Minibinder mutations against Pseudomonas lumazine synthase

The target is 6,7-dimethyl-8-ribityllumazine synthase from Pseudomonas.

Target sequence: MKTAKYAFIKVGEQDECVERTFRGFCEVIPHSQVDTFLIADPFSVPILAMDLAKTGYYSAIVVSAMILEDMNFRQDHIAHALASGLMSVSLKADALVLPIVLSPRQGQEAVWQHDDFFDYFLSKGRITANAALNDSKLKFSLPFPKNVVAWLWPVF

Starting binder: SKIFEKILEIIEEFLKTGDLEEFLKEFKEFKKKNKKEFNKFPKKFQTSLSVIGGVNYPDFIKKIN

The predicted pose of the binder on its target:
């Protein structure tokens, strides 16, 4: 029996927050089961995710993206296009597509690089890996209010 | 579909504002109103949606810290 494989798409060049989410993911799912993909352009990501989903090789397609405003596109438009595209991939390919969308408000980008947020991004990675194992209710490591946890899990 | 587009609108607003309380309120009302249609979506799609709320929600971190 072959072990499960996972795709982890890192969006944006060498972003430390994205890398921390990858580290957190690998604390739960061994790196040996994870194929990484690097993409600079968030608009190209849904195409790659669809191609990966269609292979049938991956148990989940994870996308971790730092979304920053550029001269041509507003941050919220980029984040929306990515989330919408990935949800369409999940629906159309019947695939588990797990987006981690990192979208700091203007002026907060440097704050997110502080060590105080290091564990926060690790935790995002761990939560995502638990969802990739298809057992998110029992594997959340963060203490959530009970009503919030019960709501998230059956609704989604 | 129209239900899918509405789901995307709720997610977009949450990603913009980070307001978990409003997101949970809106999604609870949406699910209550559209329960049969929502439950027809594939389970993997429903799981993918749950991760967006749980992973991308800054207020979870505030409540934990």
């Amino acid at each position: 029996m072959k072990t499960a494989k996972y795709a982890f798409i890192k969006v944006g060049e060498q972003d430390e927050c994205v890398e921390r989410t990858f580290r957190g993911f690998c604390e739960v799912i061994p790196h040996s089961q994870v194929d990484t993909f690097l993409i600079a352009d968030p608009f190209s990501v849904p195409i790659l995710a669809m191609d990966l989903a269609k292979t049938g090789y991956y148990s989940a397609i994870v996308v971790s993206a730092m979304i920053l405003e550029d001269m041509n596109f507003r941050q919220d438009h980029i984040a929306h296009a990515l989330a919408s595209g990935l949800m369409s991939v999940s629906l159309k390919a019947d695939a588990l597509v797990l987006p981690i969308v990192l979208s700091p408000r203007q002026g907060q980008e440097a704050v997110w690089q502080h060590d105080d947020f290091f564990d926060y991004f690790l935790s995002k990675g761990r939560i995502t890996a638990n969802a990739a194992l298809n057992d998110s209710k029992l594997k959340f490591s963060l203490p959530f209010p009970k009503n919030v946890v019960a709501w998230l899990w059956p609704v989604f | 579909s129209k239900i899918f587009e509405k789901i995307l609108e709720i997610i977009e607003e949450f990603l913009k504002t980070g307001d978990l309380e409003e997101f949970l309120k809106e999604f609870k009302e949406f699910k209550k109103k559209n329960k049969k249609e929502f439950n027809k979506f594939p389970k993997k799609f429903q799981t993918s949606l749950s991760v967006i709320g749980g992973v991308n929600y800054p207020d979870f971190i505030k409540k934990i810290n």

All structures and binding outcomes here are computed predictions, with no experiments behind them.

The first mutant changes binder glutamate 29 to lysine in helix 2, plus glutamine 46 to phenylalanine and threonine 47 to isoleucine in helix 4. The starting binder cannot be placed reliably, so its contacts are unknown. Together, the mutations seem highly favorable to predicted binding, and this becomes the baseline. Ile47 packs against target Leu96 and Ala131, while Lys29 and Phe46 make no lasting contact. Covering that hydrophobic patch may help, though no mutation is isolated.

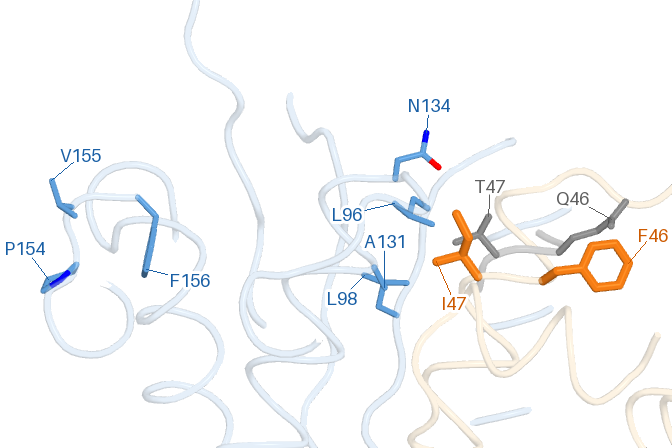
Threonine 47 to isoleucine and glutamine 46 to phenylalanine near target Leu96 and Ala131, with old side chains gray, new ones orange and target residues blue. These views use one predicted model apiece and draw its polar contacts as dashes; the text follows the consensus of the predictions, so the two can differ.

Next come phenylalanine 4 to isoleucine, phenylalanine 41 to glutamate and isoleucine 47 to glutamate. Phe4 in helix 1 rests on target Met87, Ser88 and Leu91, loop residue Phe41 on Leu91, and Ile47 on Leu96 and Ala131. Introducing these sharply decreases predicted affinity. No reliable placement remains, plausibly in part because charges replace hydrophobic contacts.

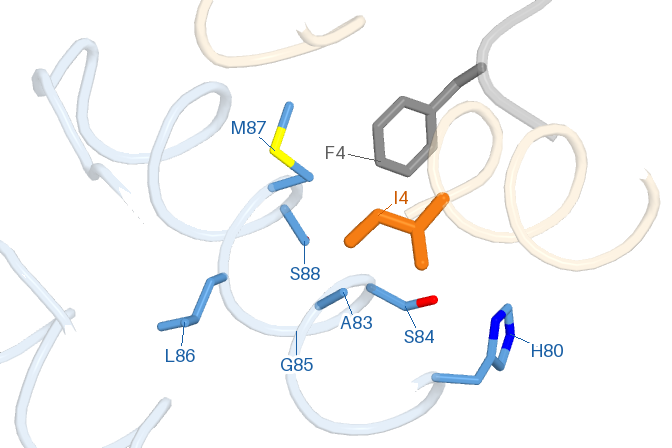
Phenylalanine 4 to isoleucine, overlaid on the baseline pose, near target Ser84, Met87 and Ser88.

Phenylalanine 4 to isoleucine alone tests the contact with target Met87, Ser88 and Leu91. Set against the baseline, this mutant is predicted to be a far weaker binder. It has no dependable pose, suggesting that hydrophobicity is not enough and the ring's reach and flat face matter.

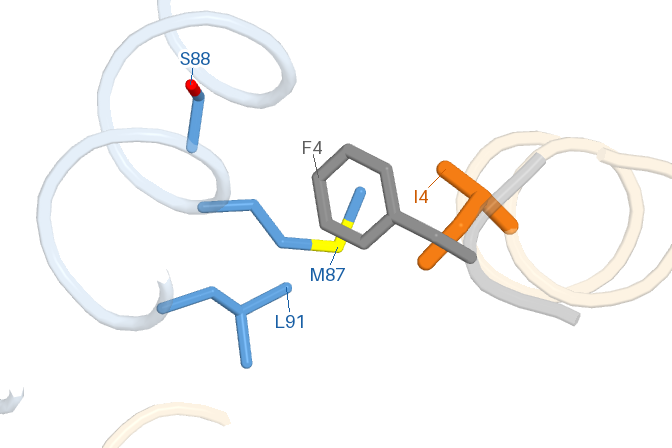
Phenylalanine 4 to isoleucine beside target Met87, Ser88 and Leu91.

Another mutant combines leucine 8 to alanine, proline 42 to isoleucine and phenylalanine 45 to tryptophan. Leu8 in helix 1 touches target Ser84, loop residue Pro42 touches Leu91, and Phe45 in helix 4 touches Met87 and Leu91. In this model, the set leaves the binder much worse at binding. Its placement becomes uncertain. Alanine could leave a gap, isoleucine loosen the loop or tryptophan crowd the interface, but these effects cannot be separated.

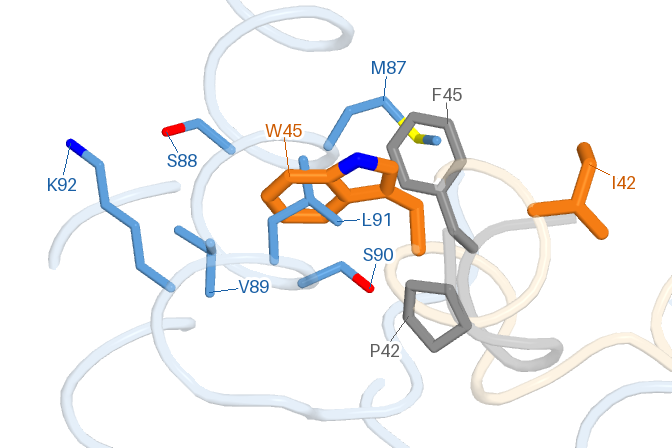
Phenylalanine 45 to tryptophan and proline 42 to isoleucine, overlaid on the baseline pose, near target Met87 and Leu91.

Now take threonine 17 to tyrosine, phenylalanine 45 to asparagine and tyrosine 57 to asparagine. Thr17 in helix 1 makes a backbone hydrogen bond to target Arg105, Phe45 covers target Met87 and Leu91, and Tyr57 in helix 5 has no consistent partner. The combination seems very unfavorable to predicted binding. No clear pose emerges. Putting a small polar amide on a hydrophobic patch at position 45 is one possible cause.

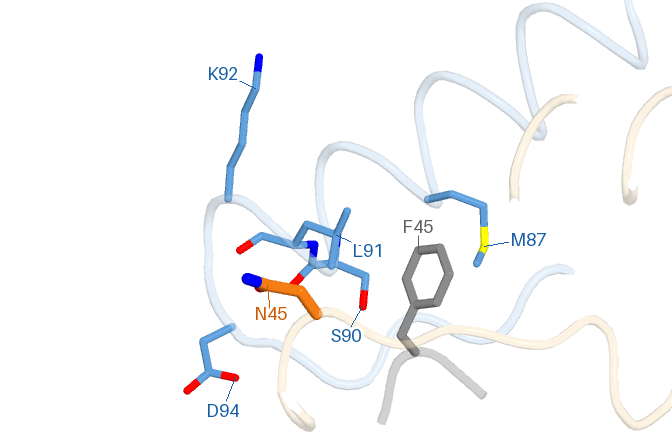
Phenylalanine 45 to asparagine, overlaid on the baseline pose, near target Met87 and Leu91.

Asparagine 56 to leucine alters a binder loop residue that only grazes target Ile127. Introducing it greatly decreases predicted affinity. The binder no longer docks convincingly, which so faint a contact does not explain. Asparagine may support a loop shape that leucine adopts poorly.

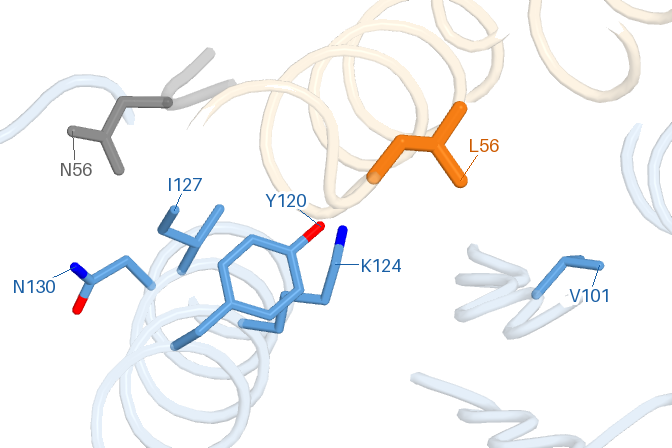
Asparagine 56 to leucine, overlaid on the baseline pose, near target Lys124 and Ile127.

Phenylalanine 4 to isoleucine returns, with proline 42 to lysine and proline 58 to glutamate. Phe4 and Pro42 share target Leu91, while Pro58 in helix 5 lies against target Ser136. This mutant is predicted to bind far more weakly than the baseline. It lacks a trustworthy pose, but the position 4 mutation does that alone, so we learn little about the prolines.

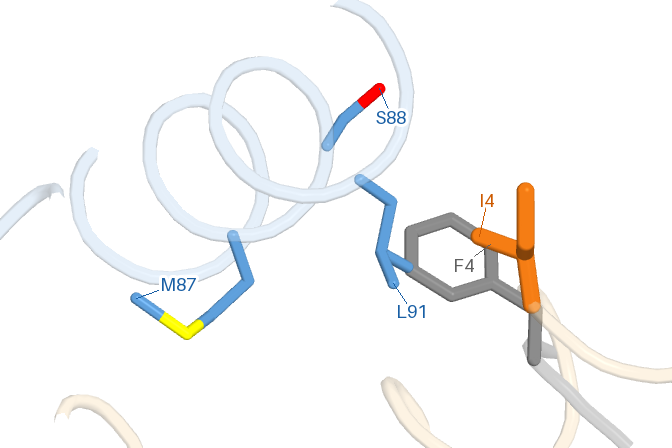
Phenylalanine 4 to isoleucine with target Met87, Ser88 and Leu91.

Glycine 54 to glutamate adds a side chain where a binder loop brushes target Lys124 and Ile127. In this model, it appears to leave the binder worse at binding. Glu54 forms a salt bridge with target Lys124, hydrogen bonds to Tyr120 and packs against Leu142, but the pose shifts and binder Val51 loses target Pro99. The new interactions probably fail to repay the disturbed fit.

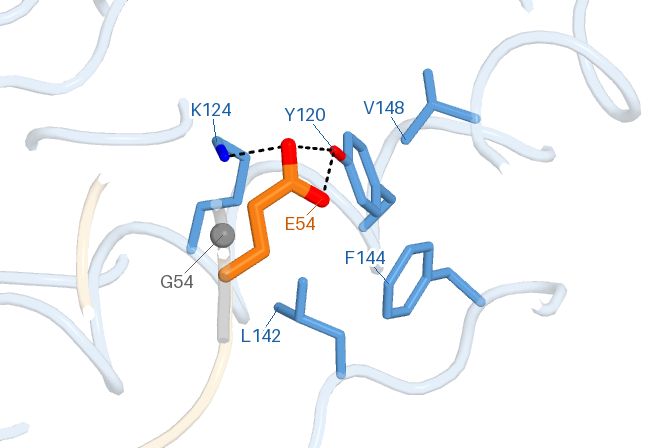
Glycine 54 to glutamate near target Tyr120, Lys124 and Leu142.

Leucine 8 to isoleucine reshapes the helix 1 side chain resting on target Ser84. Placed in the baseline, it seems strongly favorable to predicted binding, and it is carried forward. Ile8 keeps Ser84 and adds target Met87, while binder Glu12 gains a hydrogen bond to target His80. The two side chains are the same size, so branching nearer the backbone likely seats the helix better.

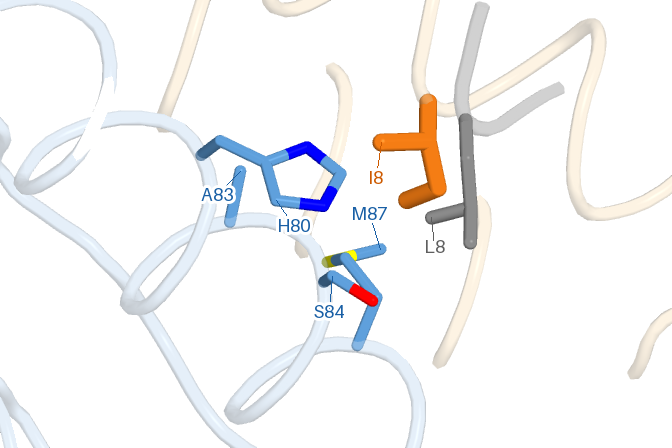
Leucine 8 to isoleucine near target His80, Ala83, Ser84 and Met87.

Asparagine 56 to aspartate revisits the loop residue that skims target Ile127. Introducing it leaves predicted affinity essentially unchanged, and it is not kept. Asp56 has no persistent target contact. Since aspartate is tolerated and leucine, in the earlier baseline, is not, the loop may need a short polar residue for its own shape.

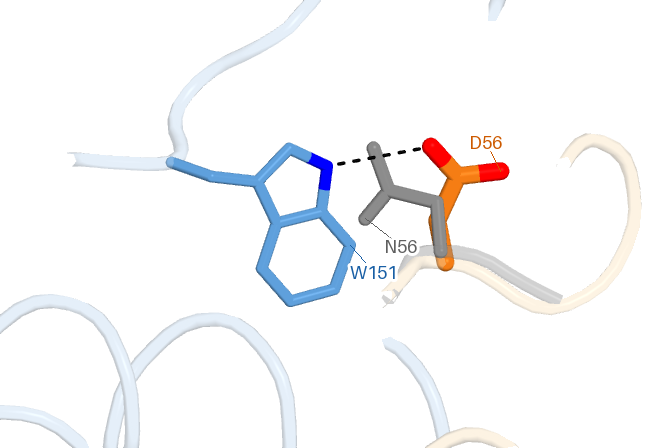
Asparagine 56 to aspartate near target Trp151, with the old binder overlaid on the new pose.

Phenylalanine 4 to serine replaces the ring lying on target Met87, Ser88 and Leu91. Against the baseline, this mutant is a far weaker predicted binder. Ser4 makes no stable contact, although binder Ile8 picks up target His80. As with isoleucine at position 4, the smaller side chain apparently cannot cover the patch.

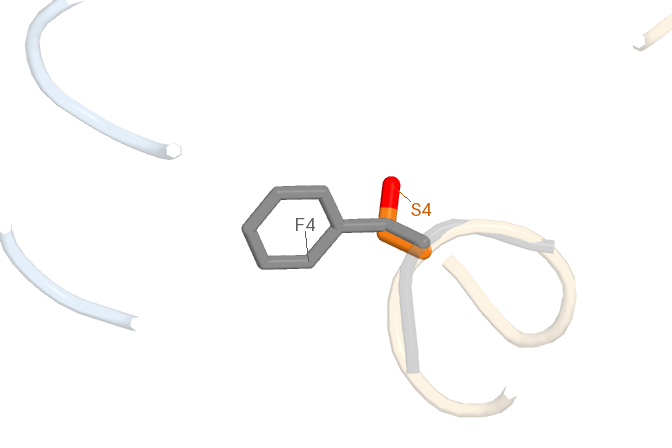
Phenylalanine 4 to serine, with the old binder overlaid on the new pose.

Phenylalanine 30 to leucine changes a helix 2 residue with no regular target contact. In this model, it leaves the binder better at binding, and it joins the baseline. Leu30 also stays off the target, so contacts do not explain the gain. A change in the binder's internal packing is possible.

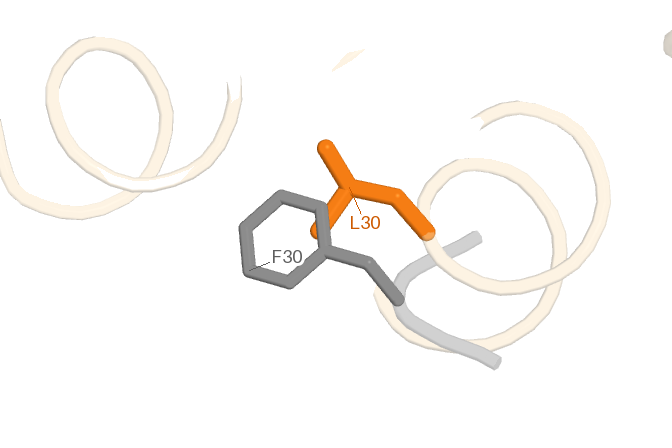
Phenylalanine 30 to leucine, with no target residue near enough to draw.

Isoleucine 8 to leucine restores the original residue where Ile8 now touches target Ala83, Ser84 and Met87. Placed in this baseline, it seems unfavorable to predicted binding, so isoleucine stays. Leu8 retains only Ser84, binder Glu12 loses its hydrogen bond to target His80, and binder Pro58 leaves target Ser136. Binder Leu15, Val51 and Ile52 gain packing with target Ala79, Pro99 and Met87 respectively, apparently too little to compensate. Both directions of the swap favor isoleucine.

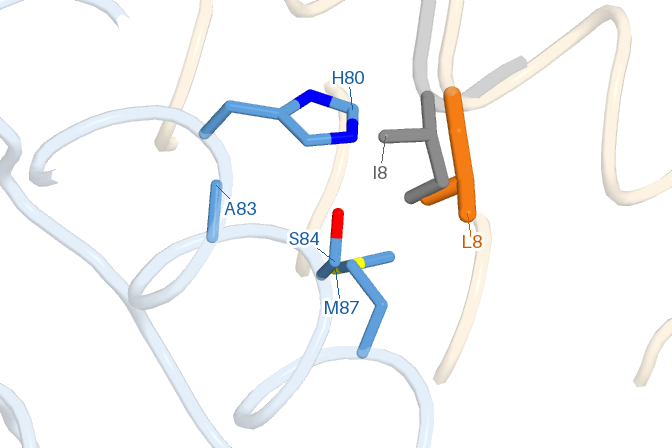
Isoleucine 8 to leucine near target His80, Ala83, Ser84 and Met87.

The next mutant carries threonine 17 to glutamine, glutamate 21 to leucine and proline 42 to valine. Thr17 lightly contacts target Arg105 and Trp153, Glu21 in helix 2 grazes target Asn147, and Pro42 sits on target Leu91. Introducing the set greatly lowers predicted affinity. No reliable pose survives. Losing proline's rigidity could matter, but position 42 is never changed alone.

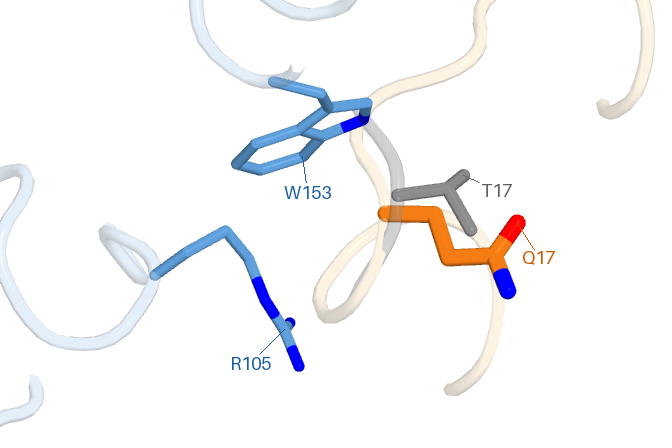
Threonine 17 to glutamine, overlaid on the baseline pose, near target Arg105 and Trp153.

Phenylalanine 45 to tyrosine adds a hydroxyl to the ring covering target Met87 and Leu91. This mutant is predicted to be a much weaker binder than the baseline. Tyr45 touches the same residues, so the contacts alone give no explanation. The hydroxyl may be costly to bury against these nonpolar side chains.

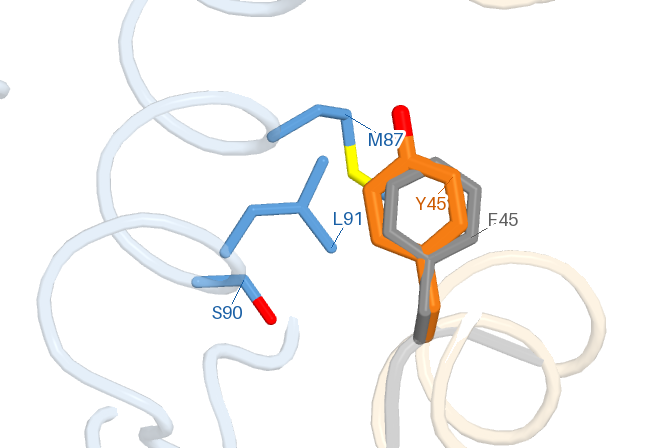
Phenylalanine 45 to tyrosine near target Met87, Ser90 and Leu91, with the old binder overlaid on the new pose.

Consider glutamate 12 to lysine, glutamate 21 to lysine and lysine 44 to leucine together. Glu12 hydrogen bonds to target His80, and Glu21 brushes target Asn147. Lys44 in helix 4 forms a salt bridge with target Asp94, hydrogen bonds to its backbone and lies along Ala95 and Leu96. In this model, the binder becomes far worse at binding. It cannot be placed with confidence, perhaps because the polar pairings with His80 and Asp94 are disrupted at once.

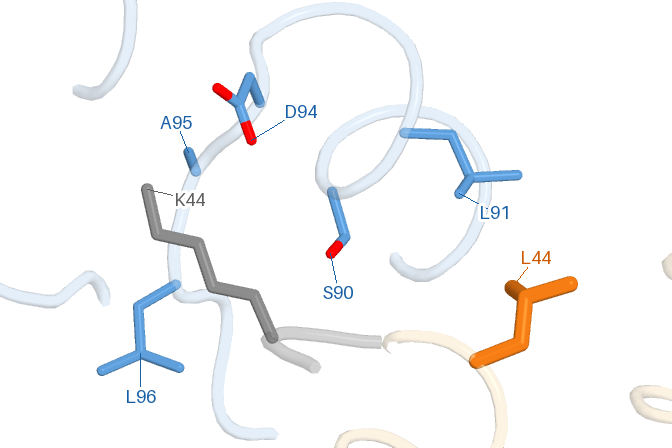
Lysine 44 to leucine, overlaid on the baseline pose, near target Asp94, Ala95 and Leu96.

Glutamate 21 to methionine removes the charge from a binder residue in marginal contact with target Asn147. It seems inconsequential for predicted binding and is not kept. Met21 finds no steady partner, suggesting that this position contributes little to the interface.

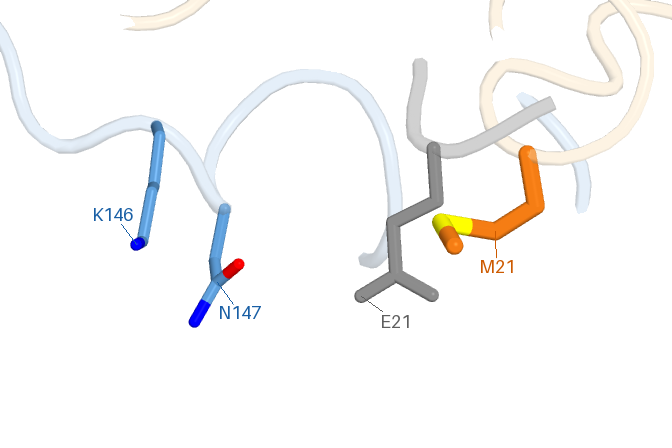
Glutamate 21 to methionine near target Lys146 and Asn147.

The best design overall carries leucine 8 to isoleucine, glutamate 29 to lysine, phenylalanine 30 to leucine, glutamine 46 to phenylalanine and threonine 47 to isoleucine. It has a confidently modelled interface and is predicted to bind far better than the start.

Final binder: SKIFEKIIEIIEEFLKTGDLEEFLKEFKKLKKKNKKEFNKFPKKFFISLSVIGGVNYPDFIKKIN

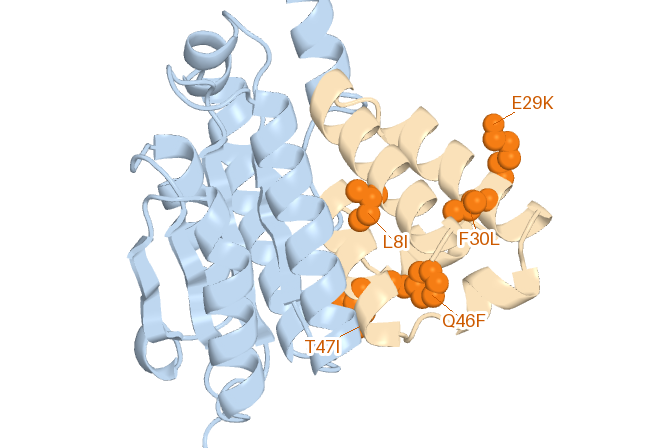
The final complex, with the target pale blue, the binder pale orange and side chains that differ from the start as orange spheres.

The predictions favor closely fitted hydrophobic cover for the target helix bearing Met87 and Leu91. On the binder, that means phenylalanine at 4 and 45 and isoleucine at 8, with Phe41, Pro42 and Leu49 alongside. Binder Leu15, Ile47, Val51 and Ile52 extend the nonpolar packing along the target stretch from Leu96 to Val101. The favored design also pairs binder Glu12 with target His80, binder Lys44 with target Asp94, and binder Ser48 with the backbone of target Val97, though none of these is tested alone.

Elsewhere in the binder, the predictions prefer leucine to phenylalanine at 30, glycine to glutamate at 54, and asparagine or aspartate to leucine at 56. They argue against shrinking Phe4, adding a hydroxyl to Phe45, or gaining a salt bridge at the price of shifting the pose.